A phenylalanine at the end of an exposed strand, beside a largely hydrophobic helix face, marked the binding site on the target, a UspA domain-containing protein from an Acidobacteriota bacterium. Nothing was tested experimentally: all structures and changes in binding were computed.

Target sequence: MTARVPWRVVGHAFIPALQVLAPHRTNSPRHFHIRVVFTTFEDTKAALKAAADLSAGLSAGIDLVVPHIVPYPLPLARPSISVSFTLRRLCQLAADTGLELSIFVYFCRDALQTLLQVLEPHSLIVIGTRRRWFSTKRERLAKALRKNGHEVVLARR

Starting minibinder: MKYSIHFIFFANGSDEEMDKLKERLYKIFAKELKKEEDSEFELTASKLKKPDGTPYIHIKIINL

Here is the predicted structure of the unmutated complex.
């Protein structure tokens, strides 16, 4: 089986940033989406499972948000071999969880700044963490998101 | 199993430069998706702007 898709031209539109970054939400039968933030493969898998439990009770969709950090001086818009690896890992993650996912990958310099830009106000966010969570980075991320009006659930493996 | 993957590329450039970037990214993703022999995908590349005028390229991949 090969990937055969037609190239399509899509004109520009005046679309709110959130709708552009999650286009299925404007036409989805579900009006509420839980946002899982990608961290590591295993921590994200745990977060997706926690999100699935929450979504079943709320009839919510699940989005996976992937801030793909590109360090300076590398250009943001010049994908490399890491695009292939990223694509395969995300396909594997979707397959492993069995979930219907909309996955959004942002090439960026900073994860927090990107999340604050792309998430709609008052989002429900799920972040995976380990039982021995000495990643102060994840605690700081959760604090910053909560300070900006989001509800954050930390899902432990 | 049904999922979609959306790659968002923010870039500055003239309208022509953004069109060339879109075509280059489409070719890169089309080549990578052909390597997935056991799966079928729909691939779309769009040149778009945020409400504030910031240009970006949206690569949309739908697993069929």

The binder's first strand paired with the target's Leu101–Val105 and reached that phenylalanine, Phe107, while its helix lay along target residues Ala77–Arg88. All replacements were made in the binder.

## Design 1

Lys34→Glu/Ser39→Ala altered residues that only grazed the target's N-terminus. Predicted affinity stayed about level, and the starting design was kept. Neither new side chain held a contact, suggesting that both positions were peripheral.

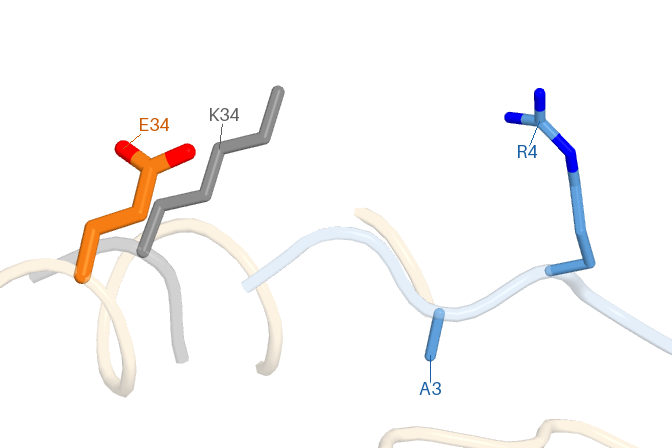
Lys34→Glu near target Ala3 and Arg4, with the old side chain gray, the new orange and target residues blue. Here and below, any dashes link polar atoms that lie close in one sampled model; a bond that most other predictions lack is treated as absent in the text.

## Design 2

Ile5→Val/Leu25→Tyr/Phe29→Ser/Glu32→Tyr replaced residues that touched, respectively, target Leu90 and Ile103, Pro79, Val83, and Ser84, the last through a hydrogen bond. Predicted binding was weaker. Tyr25 bonded to the backbone of target Ala77, but Val5 lost Leu90, Ser29 hardly reached Val83, and Tyr32 lacked the Ser84 bond. Those losses may have outweighed the gain.

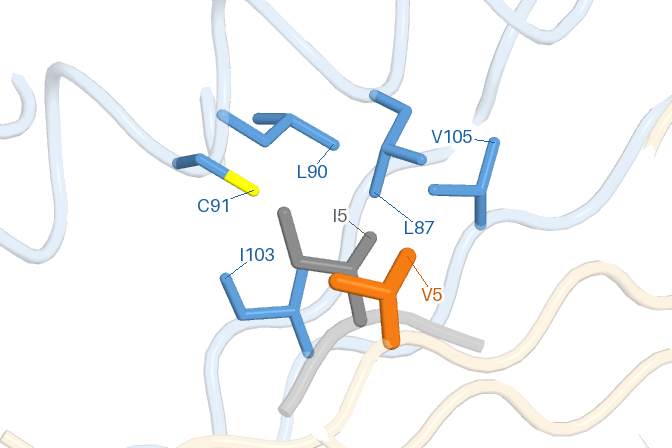
Ile5→Val among target Leu87, Leu90 and Ile103.

## Design 3

In Leu33→Val/Glu37→Asp/Phe41→Met/Lys47→Glu, Leu33 had rested on target Leu87, Glu37 had bonded to target Met1 through its backbone, and the others had touched little or nothing. Computed binding hardly moved. Val33 drew back from Leu87 and the Met1 bond disappeared, but binder Ile61 reached Leu87, perhaps compensating.

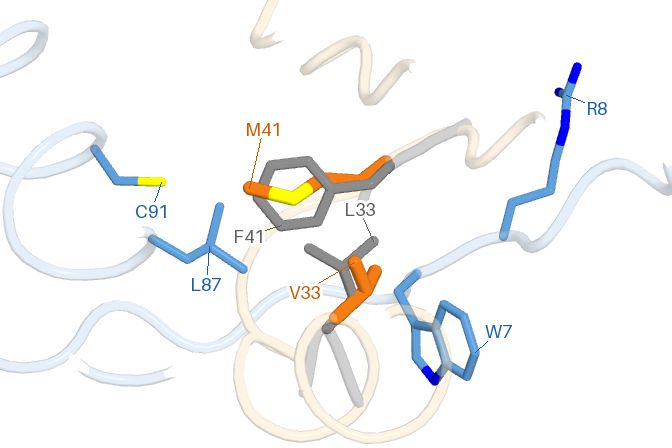
Phe41→Met and Leu33→Val with target Trp7, Leu87 and Cys91, the old binder overlaid on the new pose.

## Design 4

Ile8→Thr/Ala45→Gly combined a strand residue, paired with target Val105 and touching Tyr106, with one lacking steady contact. The design was predicted to bind about as well as the start. Thr8 kept both contacts and added backbone bonding to target Phe107; being β-branched like isoleucine, it probably suited the strand.

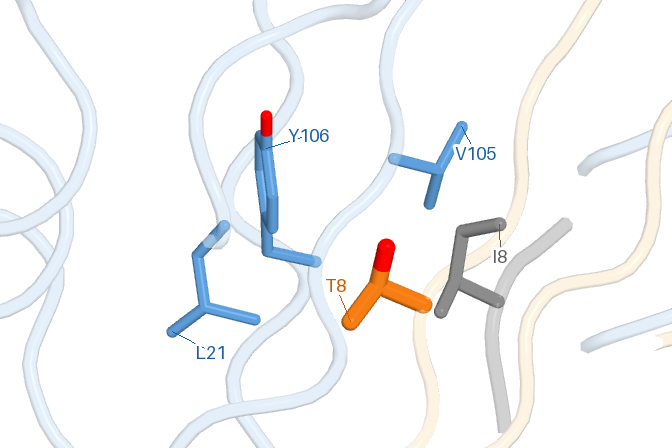
Ile8→Thr beside target Val105 and Tyr106.

## Design 5

Ala11→Gln/Phe41→Asp changed residues that brushed target Ala77 and target Ala3 and Arg4, respectively. Predicted affinity fell sharply. Neither new residue held a contact, and binder Leu33 left target Leu87 as the pose moved. The contacts did not explain so large a fall.

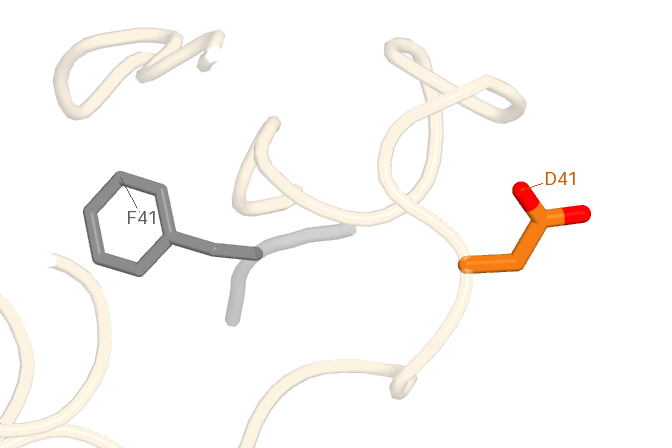
Phe41→Asp, the old binder overlaid on the new pose, with no target residue near enough to draw.

## Design 6

Glu23→Phe/Lys50→Met replaced a helix residue without steady contact and a lysine that skimmed target Gln117. Computed binding went up, making this the best design so far. Met50 settled against target Pro23, while Phe23 found no partner. Binder Ser4 also gained hydrogen bonds to target Asn27 and Ser102. Methionine's nonpolar chain plausibly suited the proline ring, although its effect was not isolated.

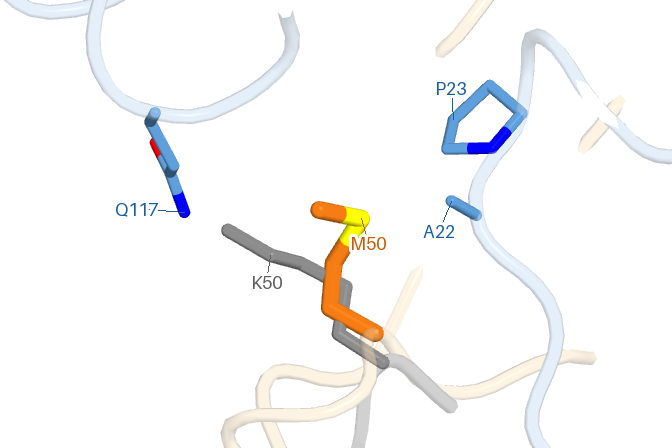
Lys50→Met near target Ala22, Pro23 and Gln117, the old binder overlaid on the new pose.

## Design 7

Phe9→Tyr/Ile28→Phe/Asp38→Gly/Leu43→Ile came next. Phe9 had touched target Pro79 and Phe107, Ile28 had touched Pro79, and the others had no steady partner. Predicted affinity rose, and this became the best design so far. Tyr9 lay against target Ala77 and Phe107, while Phe28 spanned Pro79, Val83 and Ser84. Broader coverage of this patch may have helped, even as binder Ser4 lost its recently gained bonds.

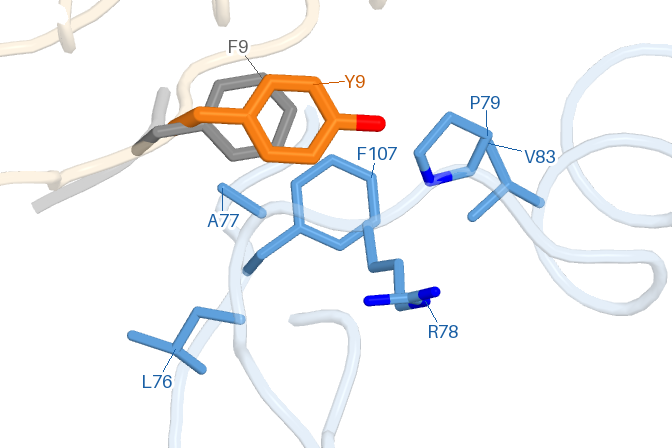
Phe9→Tyr among target Ala77, Pro79 and Phe107.

## Design 8

Phe28→Ile/Phe29→Tyr altered the rings covering target Pro79, Val83 and Ser84. Predicted binding was essentially unchanged, so design 7 remained the best so far. Both new residues touched Val83, and Ile28 retained Pro79. Binder Glu32 lost its Ser84 bond, while binder Glu36 formed a salt bridge with target Arg88. Phe28 alone therefore seemed unlikely to explain the preceding gain.

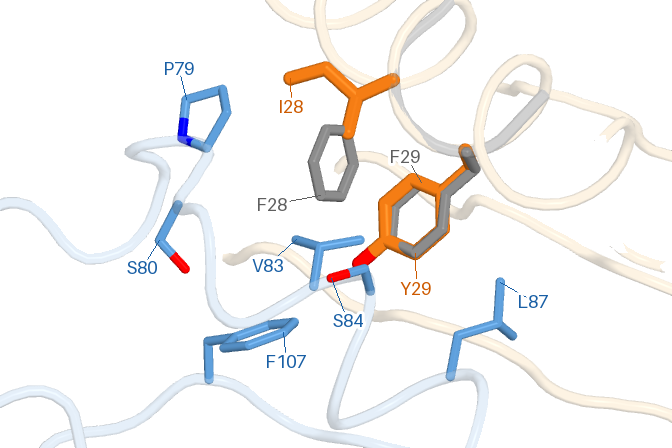
Phe28→Ile/Phe29→Tyr against target Pro79, Val83 and Ser84.

## Design 9

Of the residues in Lys34→Ala/Phe41→Arg/Glu42→Leu/Leu64→Phe, only Phe41 had approached the target, lightly, at Cys91. Computed binding held steady. Arg41 and Leu42 merely grazed target Cys91 and Val9, respectively, which probably explained why such different chemistry mattered little.

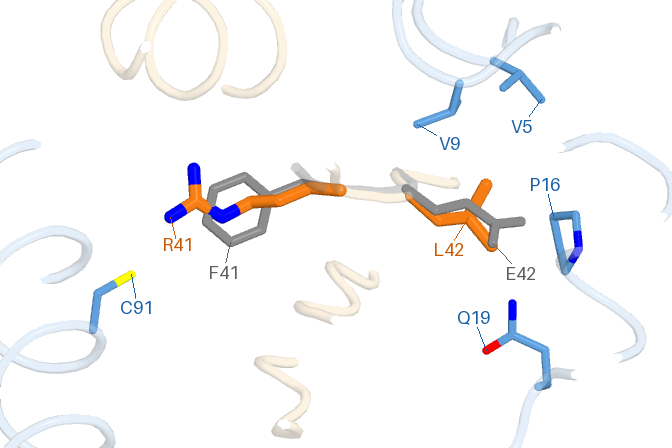
Phe41→Arg/Glu42→Leu with target Val9 and Cys91, the old binder overlaid on the new pose.

## Design 10

Phe7→Tyr/Tyr9→Asn/Glu32→Leu/Pro51→Lys involved both rings on target Phe107, the hydrogen bond to Ser84 and a faint contact with Ala22. This design was expected to be a weaker binder. Tyr7 exchanged target Leu87 for Val83, Asn9 bonded to the Leu76 backbone but lost Ala77, and Leu32 could not bond to Ser84. Added polarity on the strand's hydrophobic face may have been costly.

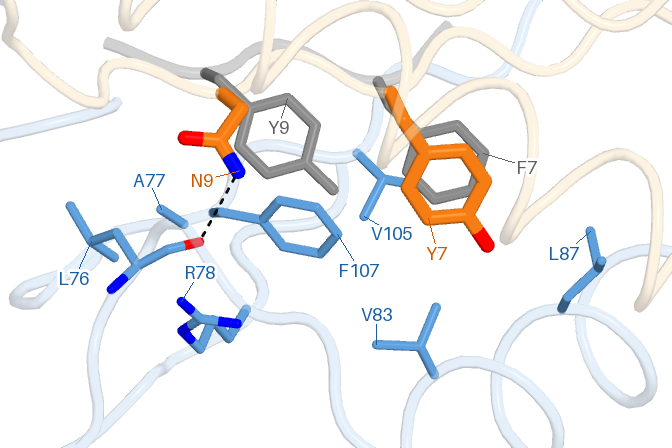
Phe7→Tyr/Tyr9→Asn near target Leu76, Leu87, Val105 and Phe107.

## Design 11

Lys2→His/Glu32→Met/Ala45→Met/Pro51→Glu again replaced the partner of target Ser84, alongside residues with faint contacts or none. Computed binding went down. Met32 lay across target Val83, Ser84 and Leu87, and Glu51 reached Val20, yet these contacts apparently did not offset losing the hydrogen bond or the proline's rigidity.

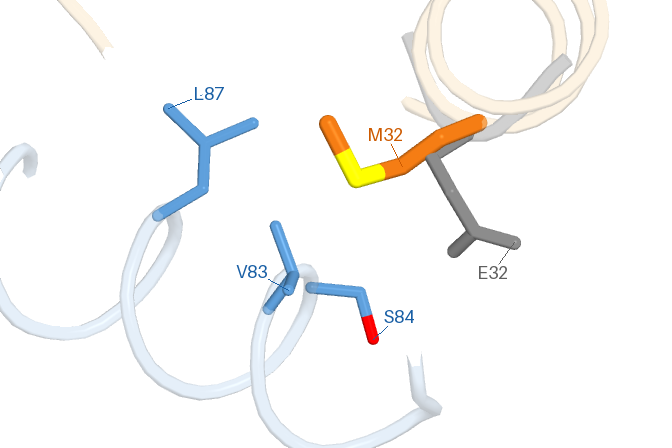
Glu32→Met against target Val83, Ser84 and Leu87, the old binder overlaid on the new pose.

## Design 12

Tyr3→Phe/Ile43→Val removed a hydroxyl from the ring lying on target Cys91, Ala94 and Leu101, and shortened a residue without steady contact. Predicted affinity remained about the same. Phe3 kept those partners, suggesting that the hydroxyl was dispensable.

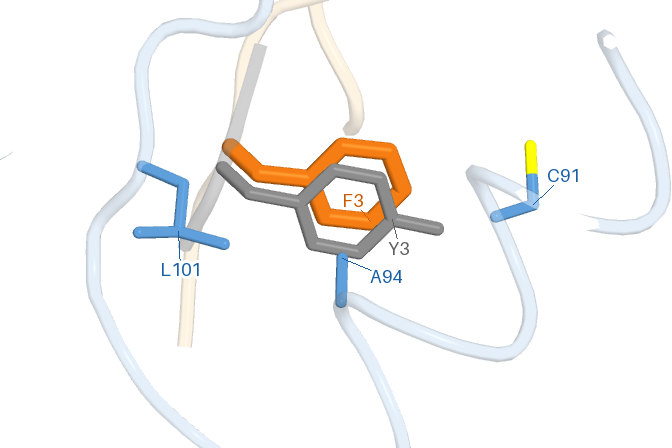
Tyr3→Phe against target Cys91, Ala94 and Leu101.

## Design 13

In Lys2→Leu/Phe28→Met/Glu32→Asp/Tyr56→Leu, Lys2 had skimmed target Leu99–Leu101, Phe28 had covered Pro79, Val83 and Ser84, and Glu32 had bonded to Ser84. Tyr56 had touched target Pro23 and bonded to the target's Leu21 backbone. The design was predicted to bind far worse. Asp32 formed a salt bridge with target Arg88, but Met28 kept only Ser84, Leu56 lost its contacts, and binder Leu25 left Pro79. Loosening both flanks together was a likely cause.

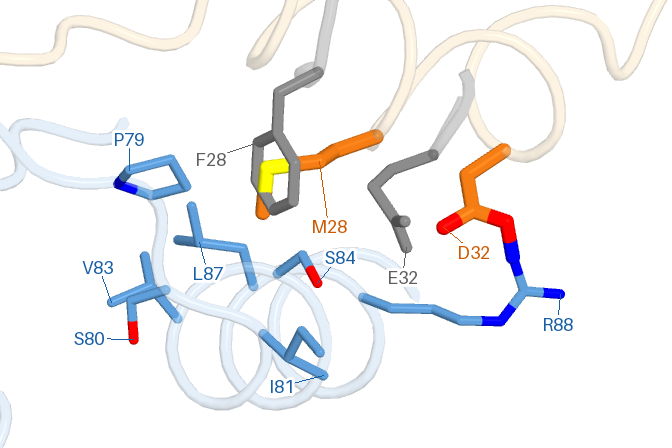
Phe28→Met/Glu32→Asp near target Pro79, Val83, Ser84 and Arg88.

## Design 14

Ser39→Val/Phe41→Tyr changed a loop residue without steady contact and the ring grazing target Cys91. Predicted binding was comparable to that of design 7. Tyr41 and binder Ile5 now met Cys91 while binder Tyr3 left it, apparently an even exchange.

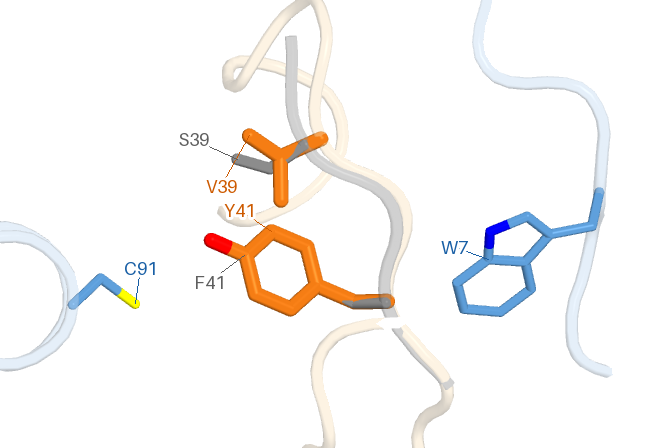
Phe41→Tyr/Ser39→Val with target Trp7 and Cys91, the old binder overlaid on the new pose.

## Design 15

Phe23→His/Glu40→Thr concerned positions with no steady target partner. Computed binding showed no clear change. Neither replacement gained one, hinting that Phe23 had contributed little in design 6.

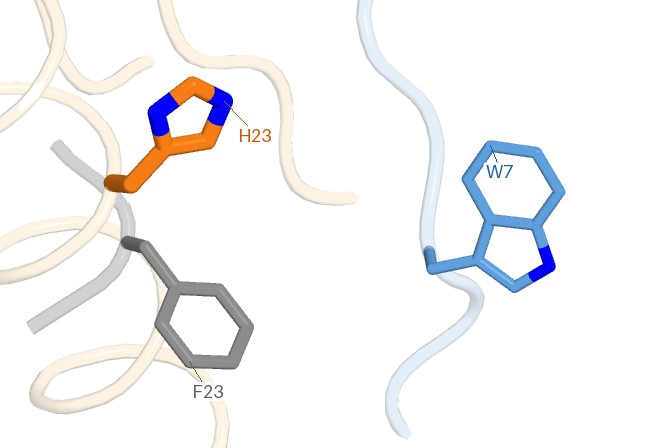
Phe23→His near target Trp7.

## Design 16

Leu25→Ser/Glu32→His/Glu42→Trp/Leu48→Ile replaced the partners of target Pro79 (Leu25), Ser84 (Glu32) and Val20 (Leu48); Glu42 had none. Predicted binding was much weaker. Ser25 scarcely reached Pro79, His32 touched Ser84 without bonding, and Ile48 slipped off Val20. Leucine's reach and shape probably fitted those nonpolar surfaces better.

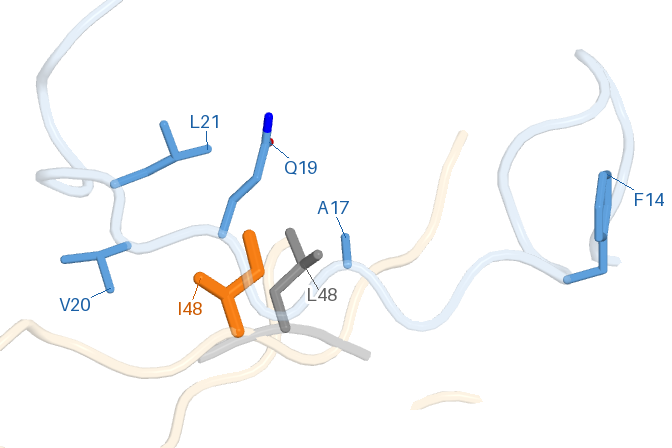
Leu48→Ile near target Gln19, Val20 and Leu21.

## Design 17

In Met1→Asn/His6→Leu/Glu42→Tyr/Met50→Val, Met1 had covered target Gly98–Glu100, and His6 had paired with Ile103 and Val105 while touching Phe104. Met50 by now only brushed target Ala22, and Glu42 had no partner. Predicted affinity dropped steeply. Asn1 retained only Gly98, whereas Leu6 preserved the histidine's contacts. The reduced N-terminal packing may have contributed, but hardly accounted for the whole loss.

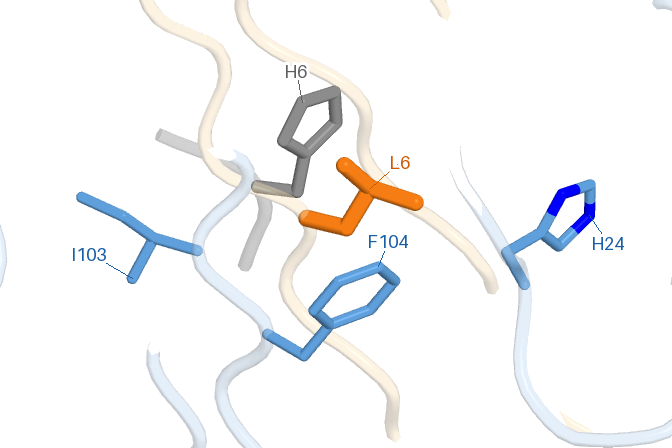
His6→Leu beside target His24, Ile103 and Phe104.

## Design 18

Lys22→Arg/Phe23→Asp altered a lysine grazing target Arg8 and its neighbour, which had no steady contact. The design was expected to bind much like the best design so far. Neither new residue engaged the target, consistent with this part of the helix lying outside the interface.

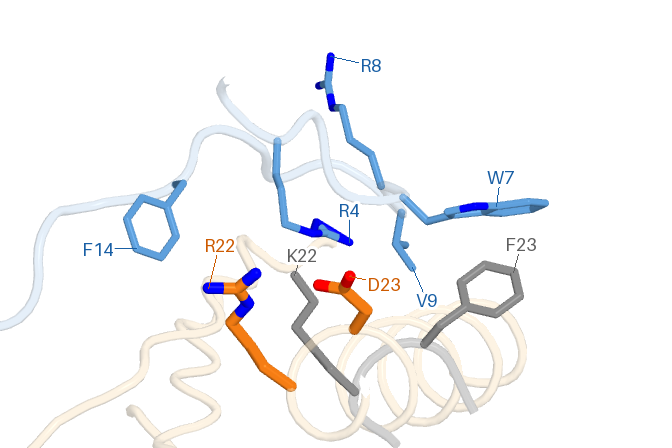
Lys22→Arg/Phe23→Asp near target Trp7 and Arg8.

## What the predictions favored

Design 7 was the best overall, with far stronger predicted binding than the start and a confidently modelled interface. It carried Phe9→Tyr/Glu23→Phe/Ile28→Phe/Asp38→Gly/Leu43→Ile/Lys50→Met.

Final sequence: MKYSIHFIYFANGSDEEMDKLKFRLYKFFAKELKKEEGSEFEITASKLKMPDGTPYIHIKIINL

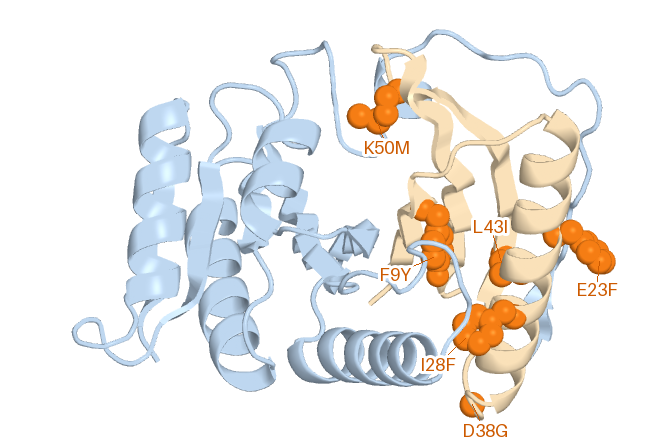
The final complex, with the target pale blue, the binder pale orange and side chains that differ from the start as orange spheres.

The predictions favored a binder strand paired with target Leu101–Phe107, carrying an aromatic ring at position 3, isoleucine at 5, and rings at 7 and 9 against target Phe107. On the binder helix, they favored Leu25 and bulky residues at 28 and 29 over target Pro79 and Val83. Glutamate was preferred at 32, facing target Ser84: every design replacing it was predicted to bind worse, although each carried other replacements and design 8 tolerated losing its bond. At the edges, the favored binder residues were Met1 over target Gly98–Glu100, Leu48 on Val20, Tyr56 on Pro23 and, more tentatively, Met50 nearby.

Binder positions 23, 34 and 39 tolerated varied chemistry. The predictions argued against small polar residues at 9, 25 and 29, and against giving up hydrophobic coverage for an isolated hydrogen bond or salt bridge.